Student: The target is eL22, a protein of the large subunit of the eukaryotic ribosome. Its sequence is: MRDVQRTERRQQVEERKMQPKTGKKKKPALKFTVDCTHPVEDGIMDSCNFEQFLQERIKVNGKAGNLGGAVTIERNKSKITVTSEVPFSKRYLKYLTKKYLKKNNLRDWLRVVANSKESYELRYFQINQDEEEEEDED

The binder is a nanobody, with this starting sequence: EVQLLESGGGEVQPGGSLRLSCAASGFAVSGYFMHWYRQAPGKQREWVSTINQGGITFYAESVKGRFTISRDNAKNTLYLQMSSLRAEDTAVYYCARFILLGGPQHVWGQGTLVTVKP

Structure prediction before any mutation:
């Protein structure tokens, strides 16, 4: 699934660069937040580093590293907010956040938990908590 | 038993350098988030620096560019290299191990005093 999506996104990026913008009516921007307060306060995560990771990894039209104003990332203390004027799913943010946790050796300590329709929170694993994690990685 | 034993504290002049050591026993420092904290007289303990299992380091803004955290896995020892010291750096420095036991916790050493004389 992911390999097919990457191939299709690369083709769509080429086409979008060559086409004029359509005159579509503006929609409210999508806005999602990741609350990193706990791990940042405990000294195991750097929210500025996470913000930079998202800036480098979020793909717009299949291309990472250049958000071009279509996606804006803001950090308020330990909360990271992603605002997007292009299609951007909450689940994509969860995916990228999990990748960040893995890169920074945090996967054994932290879960990405939805605490509203528009937000995630990084929570520590709790004793005796039943967890279901997605098994479809790769 | 888990123990953390800090050393290397002392008196220095402003602009000086000092290296703190934290000898660990009962666990491998490479397996944990390891920290330096400090507590100045009359203030709350504040975070200084962290090194994670992968060797990634983080620093408080007040010490970035002046302090370097490191470890020697063969000696099971955590270090804090301090440079360009200021009077504001005067504090007791604590080594800490992060653990998750029923919740996030830090296991502390006894501390080593650093005094930067004006």
């Amino acid at each position: 699934m992911r390999d097919v999506q990457r191939t299709e996104r690369r083709q769509q990026v080429e086409e979008r660069k060559m086409q004029p913008k359509t005159g579509k009516k503006k929609k409210p921007a999508l806005k999602f937040t990741v609350d990193c307060t706990h791990p940042v306060e405990d000294g195991i995560m750097d929210s500025c580093n996470f913000e930079q990771f998202l800036q480098e990894r979020i793909k717009v039209n299949g291309k990472a590293g250049n958000l071009g104003g279509a996606v804006t990332i803001e950090r308020n203390k330990s909360k990271i907010t992603v605002t997007s004027e292009v299609p951007f799913s909450k689940r994509y943010l969860k995916y990228l956040t999990k990748k960040y946790l893995k890169k920074n050796n945090l996967r054994d300590w932290l879960r990405v938990v939805a605490n509203s329709k528009e937000s995630y929170e990084l929570r520590y694993f709790q004793i005796n908590q039943d967890e279901e994690e997605e098994e479809d990685e790769d | 038993e888990v123990q953390l034993l800090e050393s290397g504290g002392g008196e220095v002049q402003p602009g000086g350098s000092l290296r703190l050591s934290c000898a660990a026993s009962g666990f491998a420092v490479s397996g944990y988030f390891m920290h330096w904290y400090r507590q100045a007289p009359g203030k709350q303990r504040e975070w200084v620096s962290t090194i994670n299992q992968g060797g990634i380091t983080f620093y408080a803004e007040s010490v970035k560019g002046r302090f370097t955290i490191s470890r020697d896995n063969a000696k099971n020892t955590l270090y804090l290299q301090m440079s360009s010291l200021r009077a504001e750096d005067t504090a007791v420095y604590y080594c800490a191990r992060f653990i998750l036991l029923g919740g996030p916790q830090h296991v502390w050493g006894q501390g080593t005093l650093v005094t930067v004389k004006p």

Where on the target does it sit?

Tutor: On a site made mostly of loops: target residues D42 to D46, N104 to L106, W109, Y124, F125 and I127. Of these, D42 and N104 lie in helices and Y124 in a strand. Numbering runs sequentially along each chain and follows no antibody scheme. Every structure and binding effect here comes from computation, not from measurement.

Student: What does T50L, in the binder's CDR2, do?

Tutor: Predicted affinity is lower, so the starting design remains the parent, the best so far and the basis for the next mutant. T50 rests against target G43 and hydrogen-bonds to its backbone. Leucine cannot make that bond, a possible cause, though the mutant has no reliable pose to inspect.

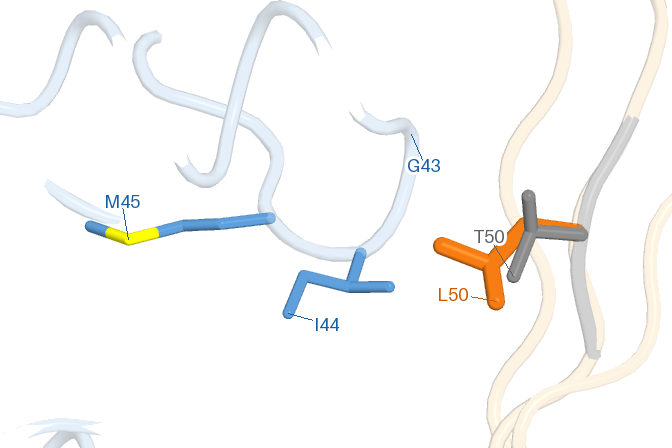
T50L beside target G43, I44 and M45, laid onto the parent's pose, with the old side chain gray, the new one orange and target residues blue. Only one of the repeated predictions is pictured each time, with dashes for its possible hydrogen bonds; the description keeps to bonds found in a majority of the models.

Student: And F58W, in the same loop?

Tutor: It is favored by the calculation and becomes the parent. F58 lies against target I44, M45 and D46, while W58 touches I44 and D46 in this model. The broader ring may cover that stretch better, but no new contact explains the gain.

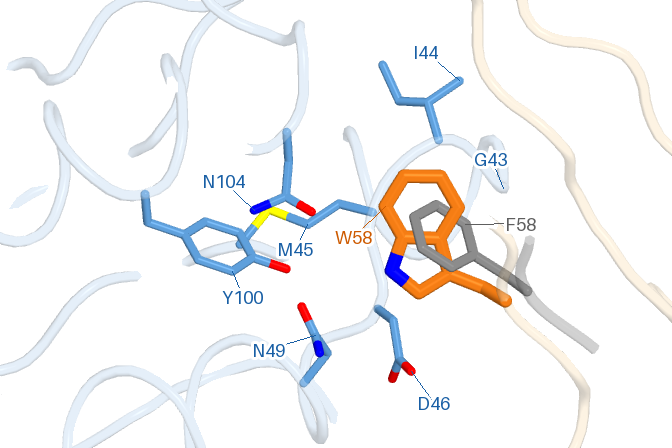
F58W with target G43 to D46, N49, Y100 and N104.

Student: What about Q53P, also in CDR2?

Tutor: This mutant is a better predicted binder and is carried forward. Q53 only grazes target N105 and W109, whereas proline settles against N105, which binder F33 now reaches too. Proline restricts the backbone, so it may hold the loop in a suitable shape.

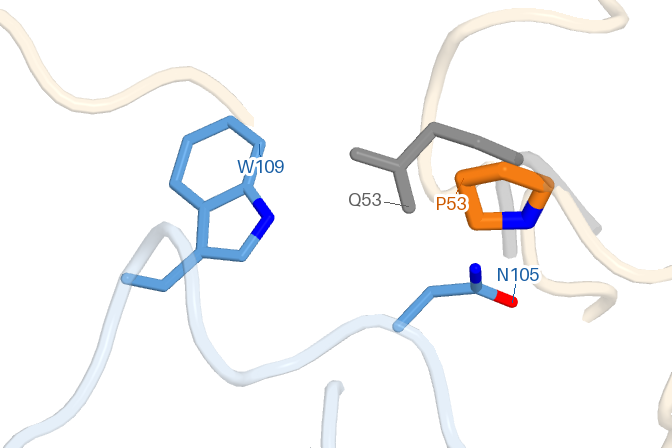
Q53P near target N105 and W109.

Student: How does Y32N in CDR1 fare?

Tutor: Predicted affinity is higher, and the substitution is kept. Neither residue touches the target consistently, and binder F33 loses its contact with target N105, so the contacts do not explain this result.

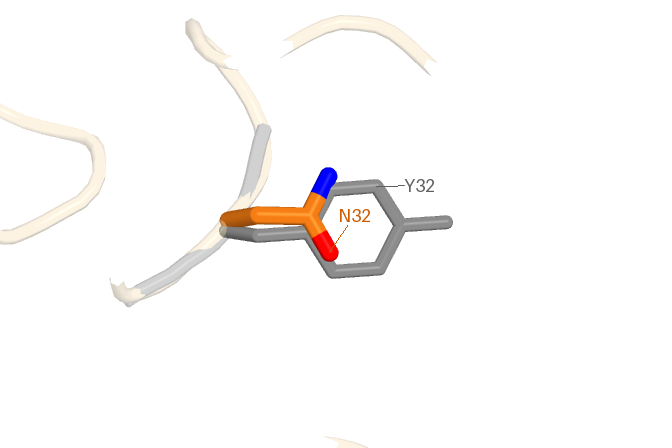
Y32N, with the old binder laid onto the new pose and no target residue near enough to draw.

Student: What happens with F98Y in CDR3?

Tutor: It is strongly disfavored by the calculation. F98 nestles among target D42, I44, W109 and Y124, and the mutant cannot be placed with confidence. Tyrosine adds only a hydroxyl, which suggests that this largely nonpolar spot lacks room or a partner for it.

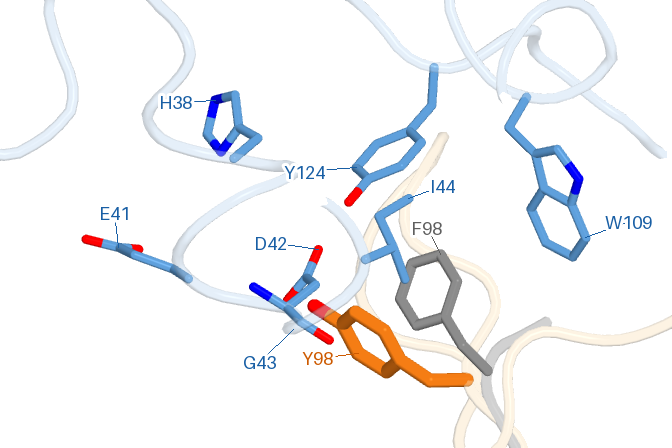
F98Y laid onto the parent's pose, among target residues including D42, I44, W109 and Y124.

Student: And N52Q in CDR2?

Tutor: That is expected to be a weaker binder. N52 hydrogen-bonds to the backbone of target N104, while Q52 merely brushes N104 and N105. Target N105 also loses its contact with binder P53 and its hydrogen bond with the backbone of binder G54. The extra methylene probably misplaces the amide and disturbs the loop.

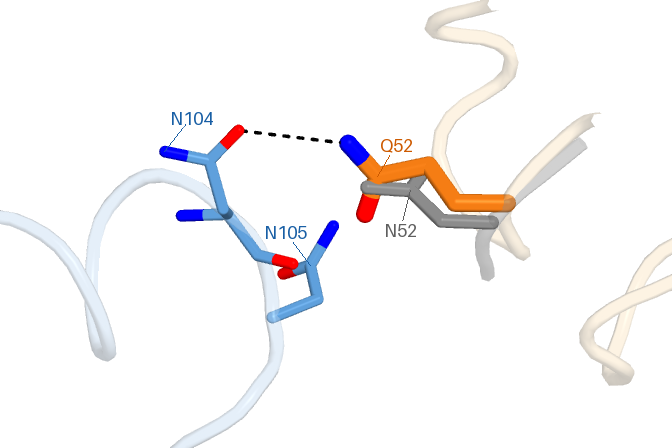
N52Q beside target N104 and N105.

Student: What does T50H give?

Tutor: A far poorer predicted binder. Histidine keeps the hydrogen bond to the backbone of target G43 and adds contact with I44, but binder W58 loses the contact with target M45 that it has in the current parent. The ring may crowd its neighbors, though these changes hardly account for so large a drop.

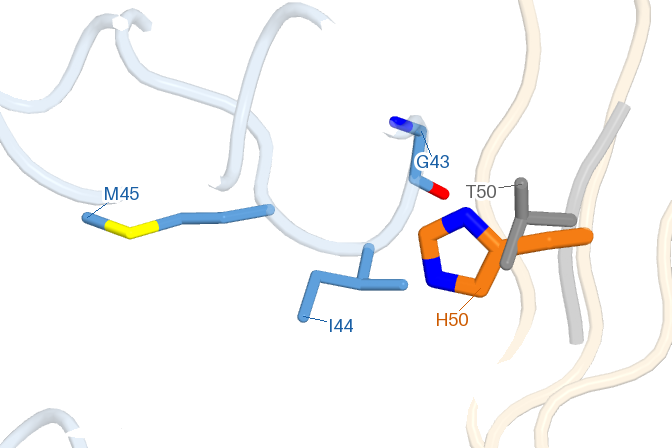
T50H with target G43, I44 and M45.

Student: How about P53Q?

Tutor: It is inferior by the score, so proline stays. Glutamine again just skims target N105 and W109, and the backbone of binder G54 loses its bond to N105. This fits the idea that proline organizes the turn.

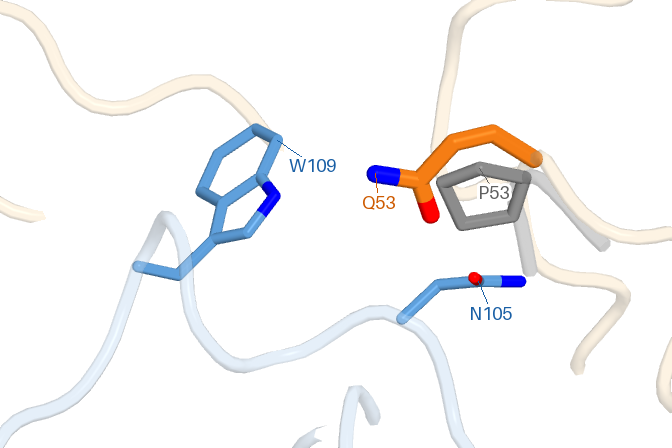
P53Q near target N105 and W109.

Student: And P104V in the binder's CDR3?

Tutor: Predicted affinity is much lower. Valine touches target Y124 just as proline does, yet over in CDR2, P53 and G54 both let go of target N105. Proline's role may be to shape CDR3 and so set how the whole nanobody sits.

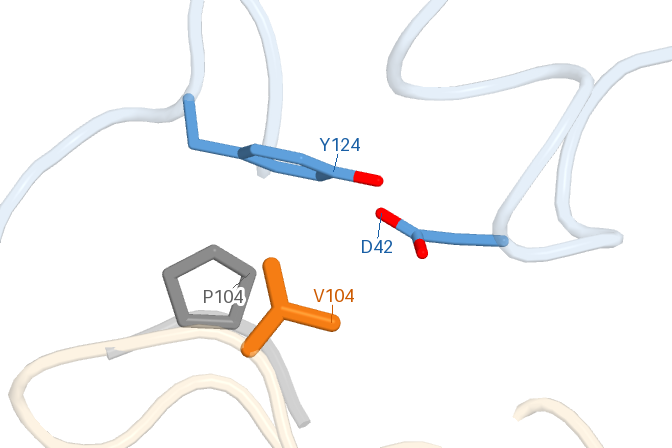
P104V beside target D42 and Y124.

Student: What about I99V, in that loop too?

Tutor: Predicted affinity is essentially unchanged, and the parent keeps I99. Either side chain makes only glancing contact with target W109, so one methyl group seems to matter little here.

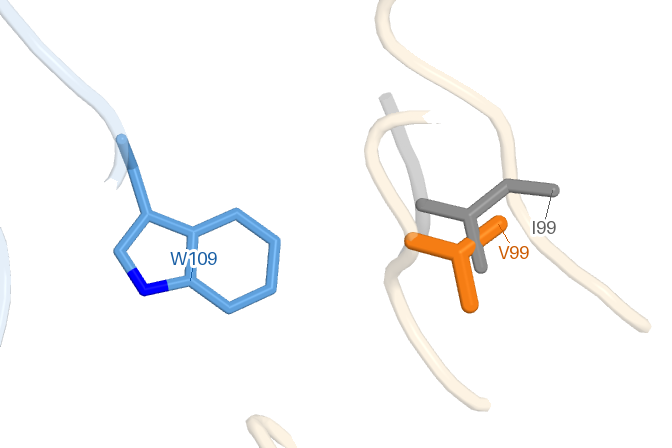
I99V next to target W109.

Student: How does F33V in CDR1 do?

Tutor: It is expected to be a much weaker binder. F33 lies on a hydrophobic patch formed by target I44, L106 and W109. No dependable pose emerges with valine, which is presumably too short to span that patch.

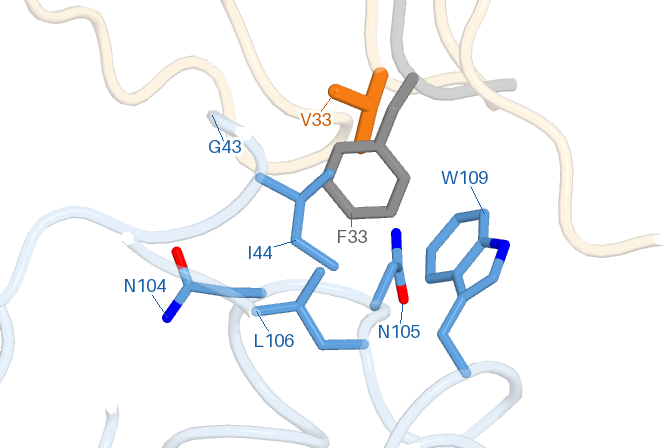
F33V with target G43, I44, N104 to L106 and W109.

Student: And F33W?

Tutor: The calculation strongly disfavors it. Phenylalanine's fit against target I44, L106 and W109 gives way to an uncertain placement. Aromatic character alone appears insufficient, and the larger indole may not fit.

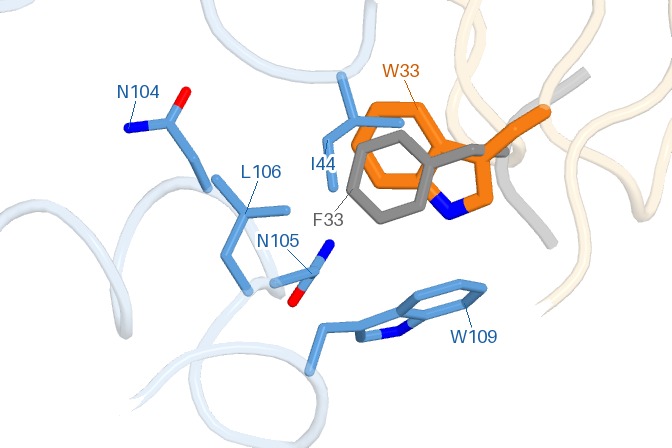
F33W with target I44, N104 to L106 and W109.

Student: What comes of F98L in CDR3?

Tutor: It is far inferior by the score. The model finds no convincing arrangement to replace that of F98 against target D42, I44, W109 and Y124. Leucine is hydrophobic, but probably cannot stand in for a flat ring beside two aromatic residues.

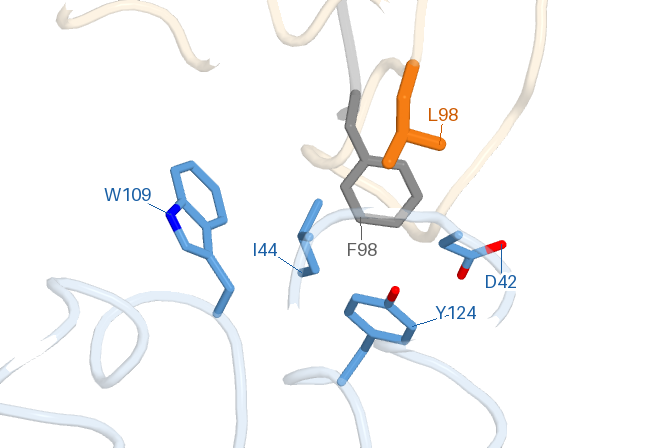
F98L among target D42, I44, W109 and Y124.

Student: And F98R?

Tutor: Predicted affinity is far lower, with no trustworthy pose. Arginine could in principle pair with target D42, but it would also bring a charge to where F98 meets I44, W109 and Y124, and burying that charge is likely costly.

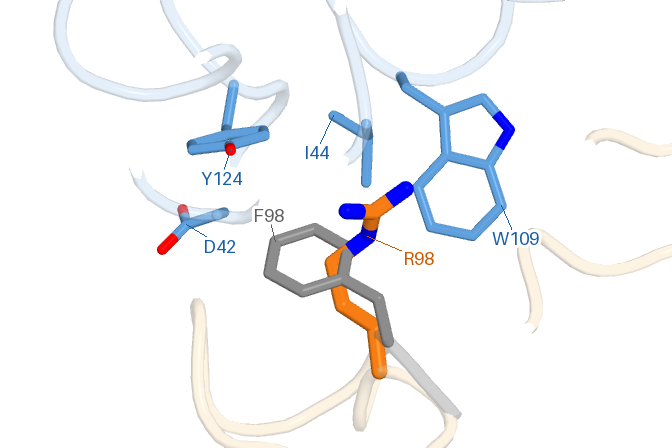
F98R laid onto the parent's pose, with target D42, I44, W109 and Y124.

Student: What does F33M do in CDR1?

Tutor: It makes a much poorer predicted binder, whose position on the target is unresolved. Methionine is nonpolar but flexible, and may lack the rigid face that F33 offers target I44, L106 and W109.

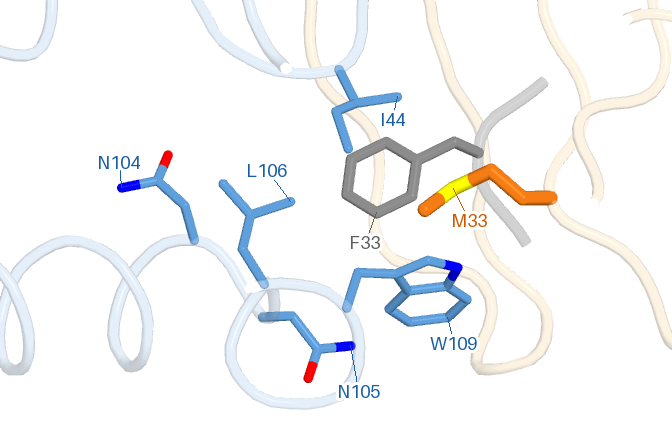
F33M beside target I44, N104 to L106 and W109.

Student: How about H35W, also in CDR1?

Tutor: It is heavily disfavored by the calculation. H35 sits against target G43, and the mutant has no well-defined pose. Touching a glycine means approaching the backbone closely, which probably leaves no space for tryptophan.

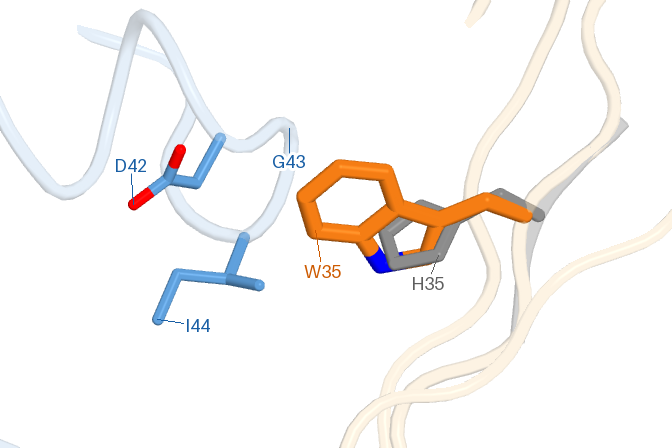
H35W laid onto the parent's pose, near target D42, G43 and I44.

Student: And H106K in the binder's CDR3?

Tutor: This mutant is expected to be a stronger binder and becomes the parent. Lysine keeps histidine's hydrogen bond to the backbone of target D42, though not its packing there. Binder P104 gains contact with D42 and binder F33 with target N105, while binder N52 loses its bond to target N104. A positive charge may suit the acidic D42 region, but no salt bridge is seen.

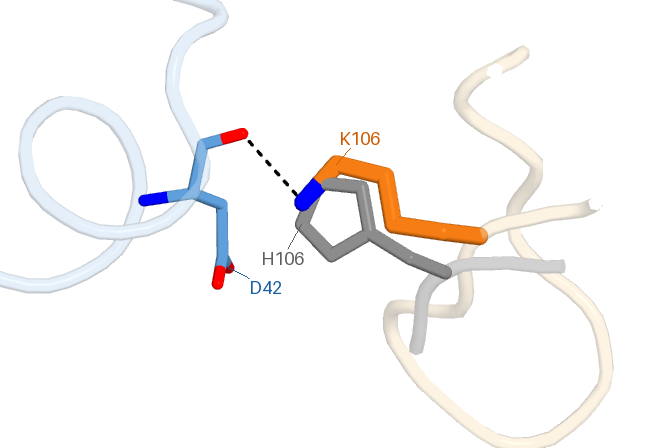
H106K beside target D42.

Student: What about F33I in CDR1?

Tutor: Predicted affinity is lower, so F33 stays. Isoleucine still meets target I44 and W109 but misses N105 and L106, and binder P53 and G54 also lose N105. In exchange, binder W47 touches target G43, while I56 touches target N104 and N52 bonds to its backbone. The nanobody seems to shift around the smaller side chain without making up for the ring.

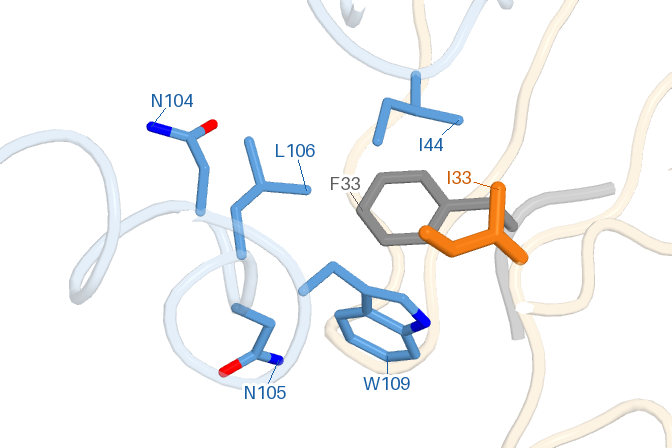
F33I with target I44, N104 to L106 and W109.

Student: Which design ranks highest overall?

Tutor: Y32N+Q53P+F58W+H106K, a far better predicted binder than the start, with a confidently modelled interface. Its sequence is: EVQLLESGGGEVQPGGSLRLSCAASGFAVSGNFMHWYRQAPGKQREWVSTINPGGITWYAESVKGRFTISRDNAKNTLYLQMSSLRAEDTAVYYCARFILLGGPQKVWGQGTLVTVKP

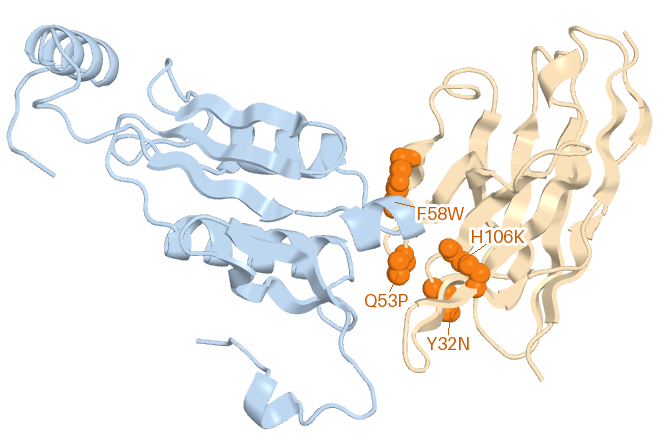
The whole final complex, with the target pale blue, the binder pale orange and side chains that differ from the start as orange spheres.

Student: So what does this target want from a binder?

Tutor: The predictions favor phenylalanine at binder positions 33 and 98, both against target I44 and W109, with binder L100 alongside on W109 and Y124. Around that core, they favor hydrogen bonds to the target's backbone, from T50 to G43 and from K106 to D42, and a broad W58 over target I44 to D46. Proline is preferred at binder position 53, where it and the G54 backbone engage target N105, and at 104, against target D42 and Y124. Asparagine is preferred to tyrosine at binder position 32, for unclear reasons, and to glutamine at 52, although the best design lacks the N52 hydrogen bond.

They argue against added bulk at binder positions 35 and 50, which face target G43, and against replacing either proline or either core phenylalanine. At those two rings, every alternative tried lowers predicted affinity, even one as similar as tyrosine at 98.